The target is a nucleotide-binding universal stress protein of the UspA family, from Allokutzneria.

Target sequence: MAQRNTAPIVVGVDGGELGRRALAWAVEEARRRGCPVQAIHVWAHTPVNDVLLGSVRQMHEQARALLRQEVCAVTEGMEGIPEIVQECIPGTPANVLIEVAQDAAMLVLGRHRGGVARQAFIGSVSSACARRAFCPVVVIPGPRPRRNNAAEG

Starting binder sequence: SIEEPEIFFDPKKEEAVETVKEIIRHFFIEPGLKGKRIKSIKRVDEMVEENAGKKESKRVYLRLSYYDDN

The predicted pose of the binder on its target:
Amino acid sequence: MAQRNTAPIVVGVDGGELGRRALAWAVEEARRRGCPVQAIHVWAHTPVNDVLLGSVRQMHEQARALLRQEVCAVTEGMEGIPEIVQECIPGTPANVLIEVAQDAAMLVLGRHRGGVARQAFIGSVSSACARRAFCPVVVIPGPRPRRNNAAEG
Amino acid sequence: SIEEPEIFFDPKKEEAVETVKEIIRHFFIEPGLKGKRIKSIKRVDEMVEENAGKKESKRVYLRLSYYDDN
């Protein structure tokens, strides 16, 4: 029954702006806590993709390159970078993330700001994690859309 | 701009509550009133989940916001 103050922060990285914002938040929080980050990119491994492309190795390598680029982008110029473990795991995003985060201090994810109610969150992954994860789930919404015709300012 | 992290957790789990308190503390560690940063925490709603006819499990979520300038 040891309580670990160094339990990692797990963050899901999808390669887009949503994942980058989530990763940036997670890294900064980990720096403040003094704990490592587990940056997880979950990639699709479906029979259709395997048959059509015939290159699971290529898909895996692309996933790793994507995750590396995102970590580099977030940590460039940062002082006191926490330990960041990078993992690319094939599977269903919510299930993989929940499993990896079983002993994590928290699970961090991004989400779209789409047209749903402001209290709702978008995307089956963040919703499933918020309901099922064993630790707190922090959801970082994407950037607000820029409106050219917003209030004349 | 508005940054609105949403934090979902089970308020019955002491470890989760402590983690959330630490997140909130870090969010407020820079008091920035001269920078015109106004920080707020809203309890939005709770998610209710029932397992096998037992007491429903509630998850609370908080939205952390701050406004810069005005």

Every structure described here is a model, and every effect on binding comes from computation rather than experiment.

What does E4M+A16P do to the starting binder?

Result: Predicted affinity is lower, so the starting design remains the parent. The binder's loop residue E4 forms salt bridges with target R113 and R144, whereas uncharged methionine only grazes target P141. Position 16, in the binder's first helix, still rests against target P136, though proline can strain a helix. Either lost charge pairing or strain could be responsible.

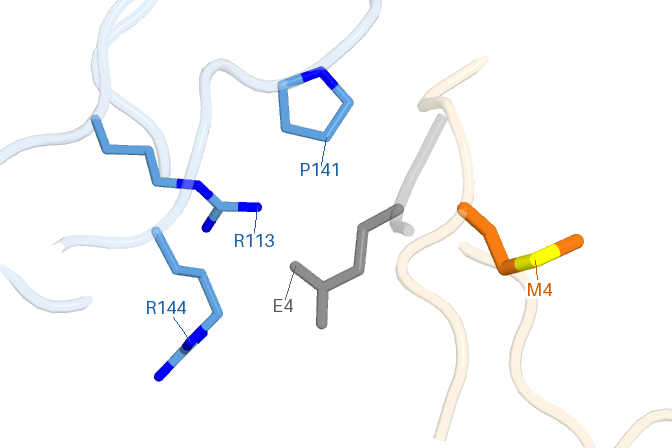
E4M is shown near target R113, P141 and R144, with the old side chain gray, the new one orange and target residues blue. Here and below, any dashes link polar atoms that lie close in one sampled model; the discussion ignores those that don't recur across predictions.

How does the candidate P5I+K13S+I23A+I29L fare?

Result: Predicted binding is improved, and this candidate becomes the parent. In the binder's opening loop, I5 keeps proline's contact with target I140 and adds W25, a hydrophobic patch that binder I2 now also reaches. In the first helix, A23 gives up isoleucine's contacts with target W25 and M106. Neither S13 in a loop nor L29 in the helix touches the target steadily. No single mutation can be given the credit.

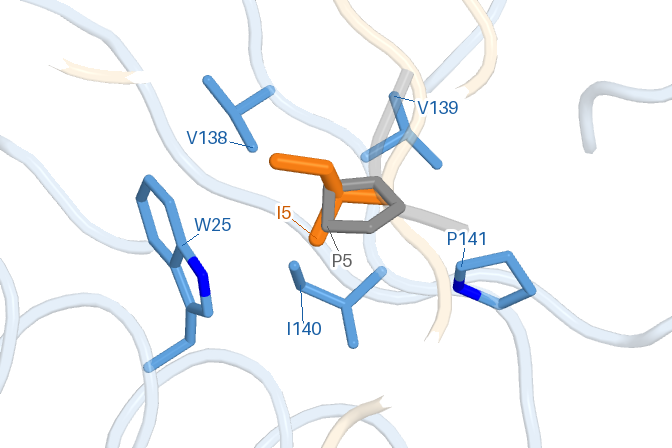
P5I is shown with target W25, V138, I140 and neighboring residues.

What happens with E3P+A16N?

Result: Predicted affinity falls. N16 adds a hydrogen bond to the backbone of target F134 and lies against C135 and P136. P3 replaces a loop glutamate that has no steady contact in this parent, and only brushes target R113 and P141. The pose shifts, and binder I2 loses target R21, W25 and I140, which may outweigh the new bond.

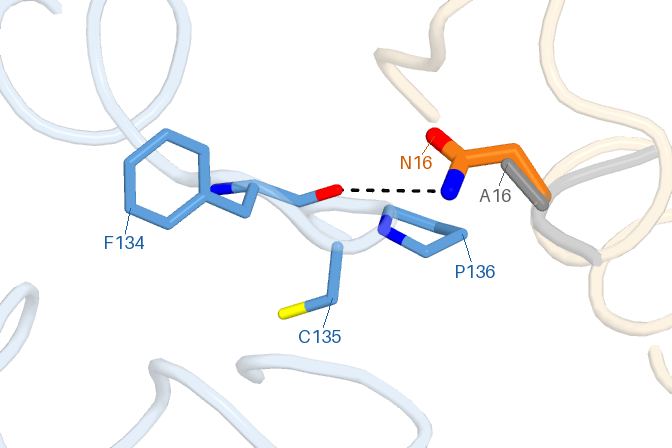
A16N is shown with target F134, C135 and P136.

And with A16N+D45M?

Result: Predicted affinity is higher, and both mutations are carried into the new parent. N16 again bonds to the backbone of target F134, which alanine's methyl group cannot do, while staying against P136. Position 45, in the binder's second helix, has no steady target contact as either residue. The bond is a plausible benefit, but A16N is never tested alone and appears in both a loss and a gain.

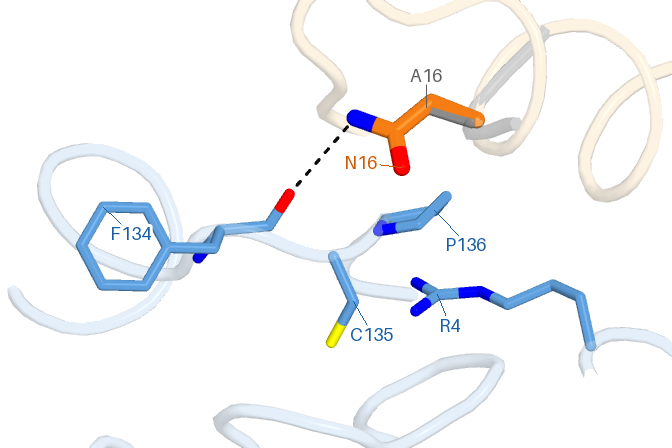
A16N is shown with target R4, F134, C135 and P136.

What is the effect of I2V+I5K+E6K+F8A?

Result: Predicted binding is greatly reduced, and the model cannot place the binder reliably. In the parent, loop residues I2 and I5 cover target W25 and I140. On the binder's first strand, E6 and F8 make backbone hydrogen bonds to target V139 and V137, while E6 pairs with R111 and the F8 ring meets A130 and V139. The mutations remove hydrophobic bulk and put positive charge where an acid faced arginine, so several could contribute.

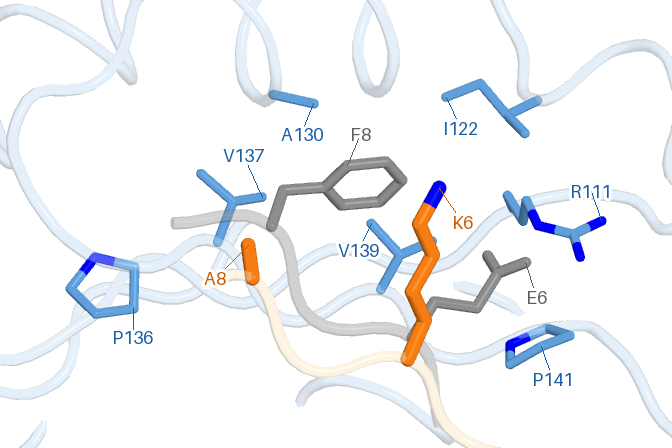
F8A and E6K are overlaid on the parent's pose, with target R111, A130, V137, V139 and nearby residues.

Where does I5V+F9H+R59N+Y67H lead?

Result: Predicted affinity falls sharply. The shorter V5 keeps target W25 and I140 but loses V138. On the strand, H9 still meets target P136, though with a more polar ring. In the binder's later loops, N59 keeps the hydrogen bond to the backbone of target A130 but not A133, and H67 loses tyrosine's contact with target R144. These small losses may add up.

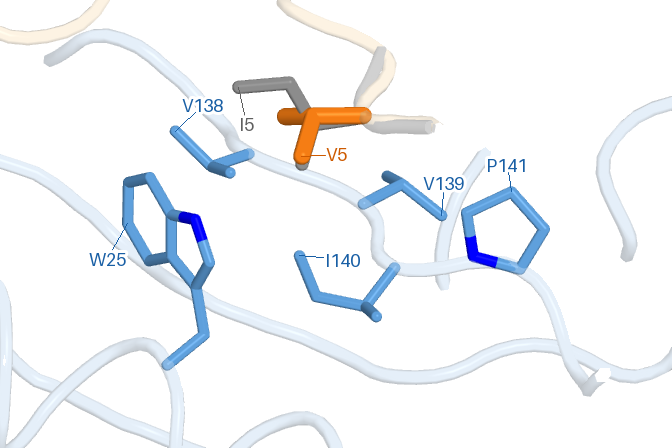
I5V is shown with target W25, V138, I140 and neighboring residues.

What comes of V20F+R59W?

Result: This pair is predicted to impair binding severely, and no dependable complex emerges. The parent's V20, in the first helix, sits against target P136, where phenylalanine may be too bulky. Binder R59 donates hydrogen bonds to the backbone of target A130 and A133, an arrangement tryptophan is unlikely to reproduce.

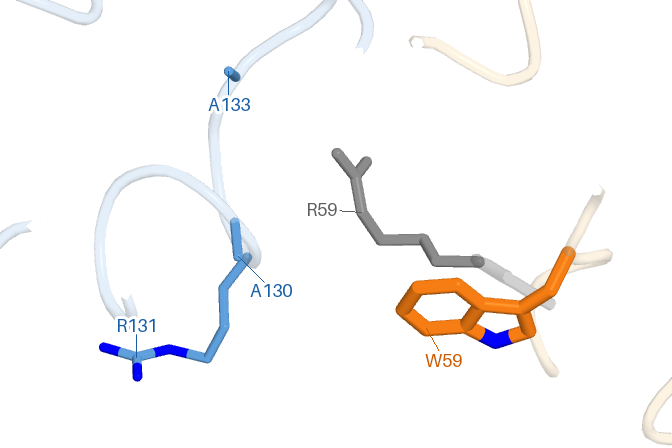
R59W is overlaid on the parent's pose, with target A130, R131 and A133.

What does A23I do on its own?

Result: Predicted binding is essentially unchanged, and the parent keeps A23. Alanine only skims target E29 and R33, while isoleucine regains its original contacts with W25 and M106. Meanwhile, binder I7 loses target V138, and binder T19 loses R33 and M106. The larger side chain seems to trade some contacts for others.

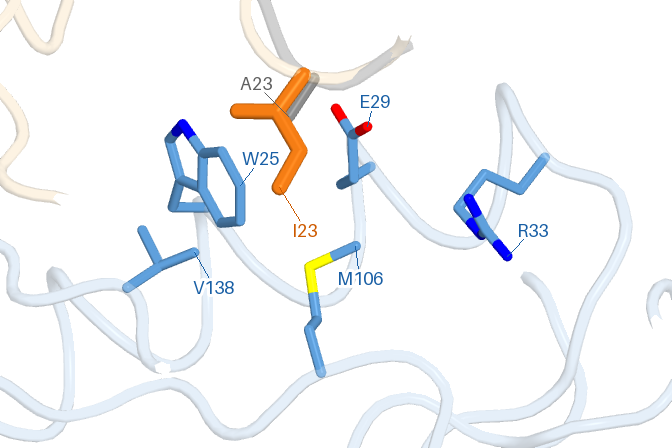
A23I is shown with target W25, E29, R33, M106 and V138.

How about I5P?

Result: Predicted affinity rises, and the candidate becomes the parent. Proline keeps target W25 but gives up isoleucine's contacts with V138 and I140. The loop rearranges: binder E3 takes over from I2 against target W25 and I140 and forms a salt bridge with R21. Proline's rigidity may favor this arrangement. Since it restores the starting residue, the result also suggests that P5I did not drive the earlier gain.

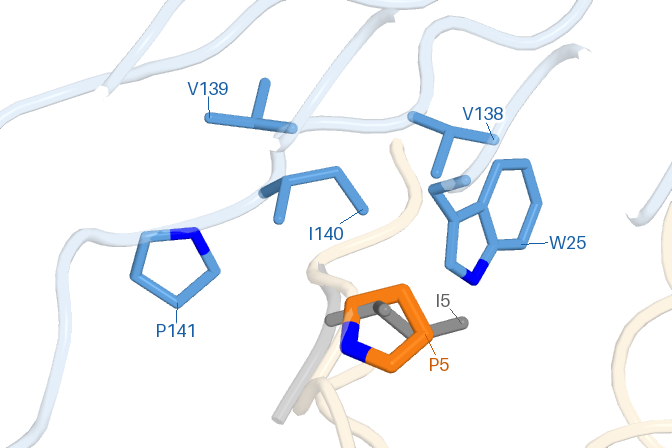
I5P is shown with target W25, V138, I140 and neighboring residues.

What follows from I7V+K39R+R59P+Y66P?

Result: Predicted binding is reduced. On the strand, V7 still touches target V138, and loop position 39 has no steady contact either way. The visible losses lie in the later loops. P59 drops arginine's hydrogen bonds to the backbone of target A130, R131 and A133, and P66 drops tyrosine's packing and backbone hydrogen bond with target R144. Proline cannot donate hydrogen bonds and has little reach, which probably matters here.

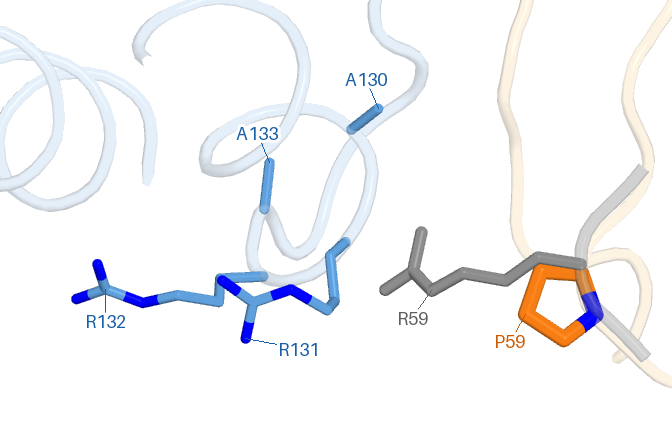
R59P is shown with target A130, R131, R132 and A133.

How does the binder respond to I7V+D10R?

Result: Predicted affinity is much lower, and the binder's position becomes too uncertain to read contacts from. Valine shortens the strand side chain facing target V138, while R10 reverses the charge of a loop residue with no steady target contact. V7 kept its contact in the previous candidate, which casts suspicion on D10R without isolating it.

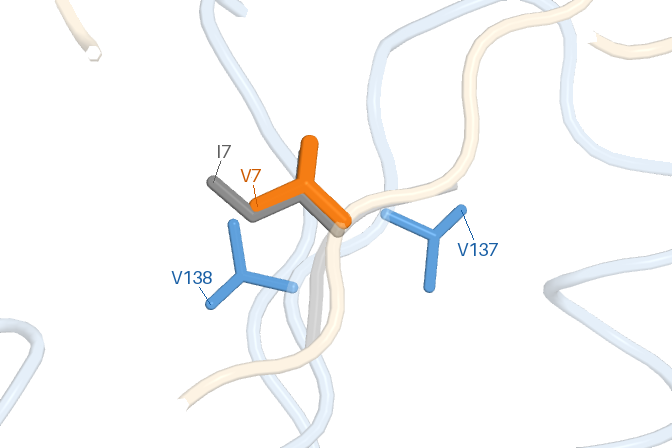
I7V is shown with target V137 and V138.

What does R59P do alone?

Result: Predicted affinity drops steeply. The binder loses its hydrogen bonds to the backbone of target A130, R131 and A133, along with packing against R131. Farther away, binder E3 and P5 lose their hold on target W25. Arginine's long, hydrogen-donating side chain appears to anchor the complex. The contacts do not explain why the earlier candidate containing R59P suffers less.

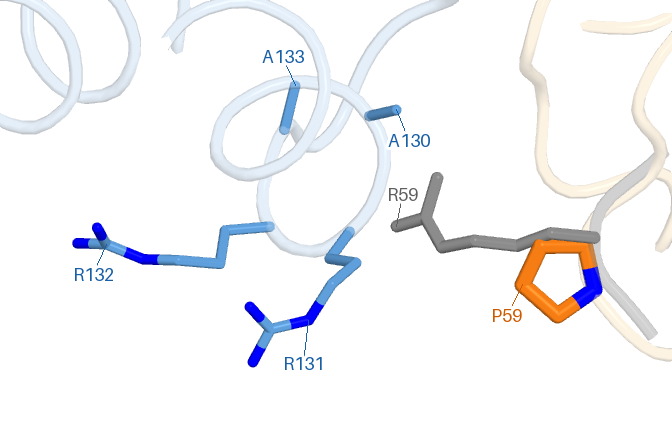
R59P is shown beside target residues A130 through A133.

What about D10R+T19I?

Result: Predicted binding is strongly reduced. R10 makes new hydrogen bonds to the backbone of target R131 and A133, groups that binder R59 uses in the parent. In the first helix, I19 keeps threonine's backbone hydrogen bond to target R33 and its contact with P136, but trades M106 for A105. The pose shifts, and binder E3 loses target R21, W25 and I140. The new bonds may come at the cost of the overall fit.

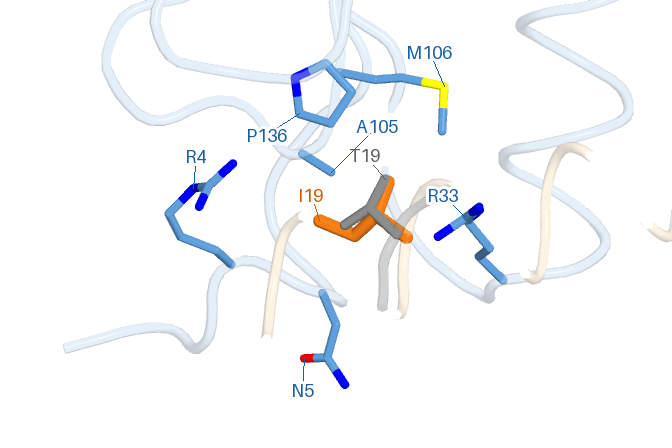
T19I is shown with target R33, A105, M106, P136 and nearby residues.

What changes with F9Y+E22K?

Result: The pair is predicted to impair binding. On the strand, Y9 meets target P136 as phenylalanine does. In the first helix, K22 still lies against target R33 but now brings a like charge close to it, making repulsion a reasonable explanation. Binder Y66 also loses target R144, although Y67 moves against it.

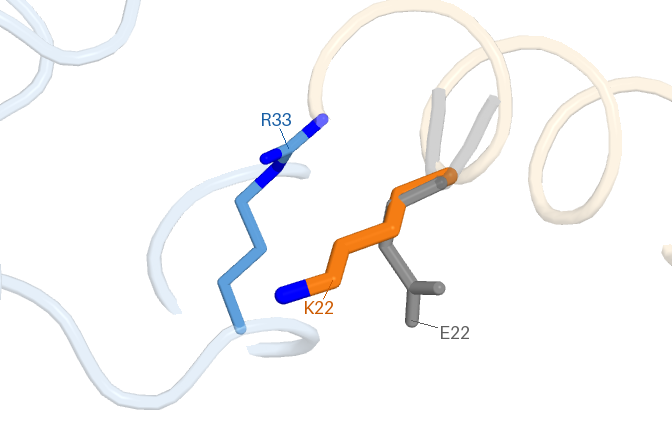
E22K is shown with target R33.

How does F8V+E22Y compare with the parent?

Result: Predicted affinity is lower. V8 preserves the strand's backbone pairing with target V137 and its contact with A130, but no longer packs against V139. Y22 spreads across target R4, R32 and R33 and bonds to the R32 backbone. The pose shifts, and binder E3 loses its salt bridge to target R21. Tyrosine's added contacts apparently do not make up for these losses.

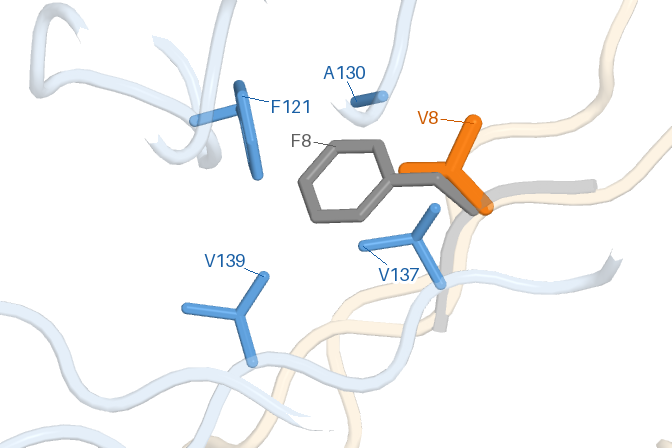
F8V is shown with target F121, A130, V137 and V139.

What is the outcome of T19V?

Result: Predicted affinity falls, and the parent keeps T19. Valine swaps threonine's hydroxyl for a methyl group, retains the contacts with target R33, M106 and P136, and adds R4 and N5. Binder E15 gains a salt bridge to target R4, while binder Y66 loses R144. The contacts give no clear reason for the decline, though both nonpolar replacements at position 19 occur in poorer candidates.

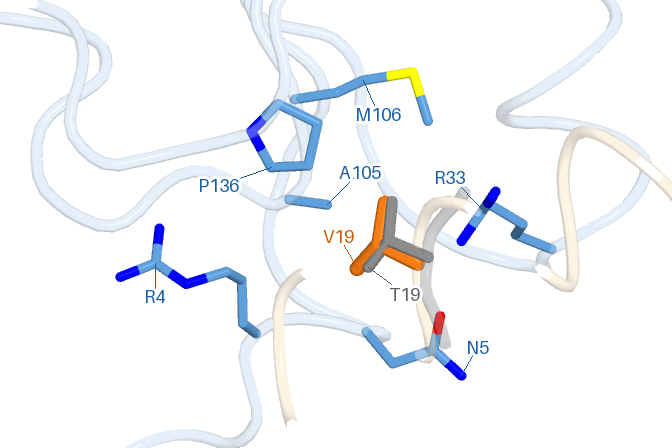
T19V is shown with target R4, N5, R33, A105, M106 and P136.

The best design overall is the one produced by I5P. It differs from the start by K13S+A16N+I23A+I29L+D45M, and has a confidently modelled interface and much higher predicted affinity.

Final binder sequence: SIEEPEIFFDPKSEENVETVKEAIRHFFLEPGLKGKRIKSIKRVMEMVEENAGKKESKRVYLRLSYYDDN

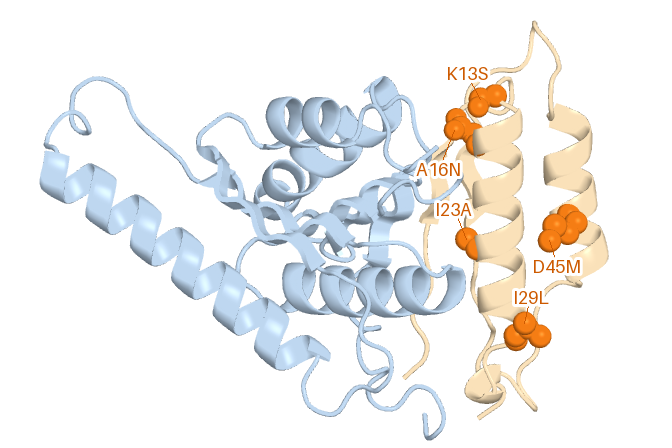
The final complex is shown with the target pale blue, the binder pale orange and side chains that differ from the start as orange spheres.

What does this target want from a binder?

The predictions favor a strand, binder residues 6 to 9, paired with target V137 and V139. It carries hydrophobic side chains, with I7 against target V138, F8 against A130 and V139, and F9 against P136. The first helix surrounds target P136 with the modestly sized N16, T19 and V20, and N16 also bonds to the F134 backbone. Position 23 accepts alanine or isoleucine.

Around this core, the models favor acids facing the target's arginines: binder E3 with R21, E4 with R113 and R144, E6 with R111, E30 with R32 and D68 with R144. Binder H26 bonds to target E29, and Y66 lies against R144. The clearest single-mutation evidence supports proline over isoleucine at binder position 5, threonine over valine at 19, and keeping arginine at 59 to reach the backbone of target A130, R131 and A133.

The predictions argue against replacing R59 and, less directly because these mutations come in groups, against shrinking F8, enlarging V20 or placing positive charge at binder positions 6, 10 or 22. Extra contacts alone do not ensure higher predicted affinity, especially when existing ones are lost in exchange.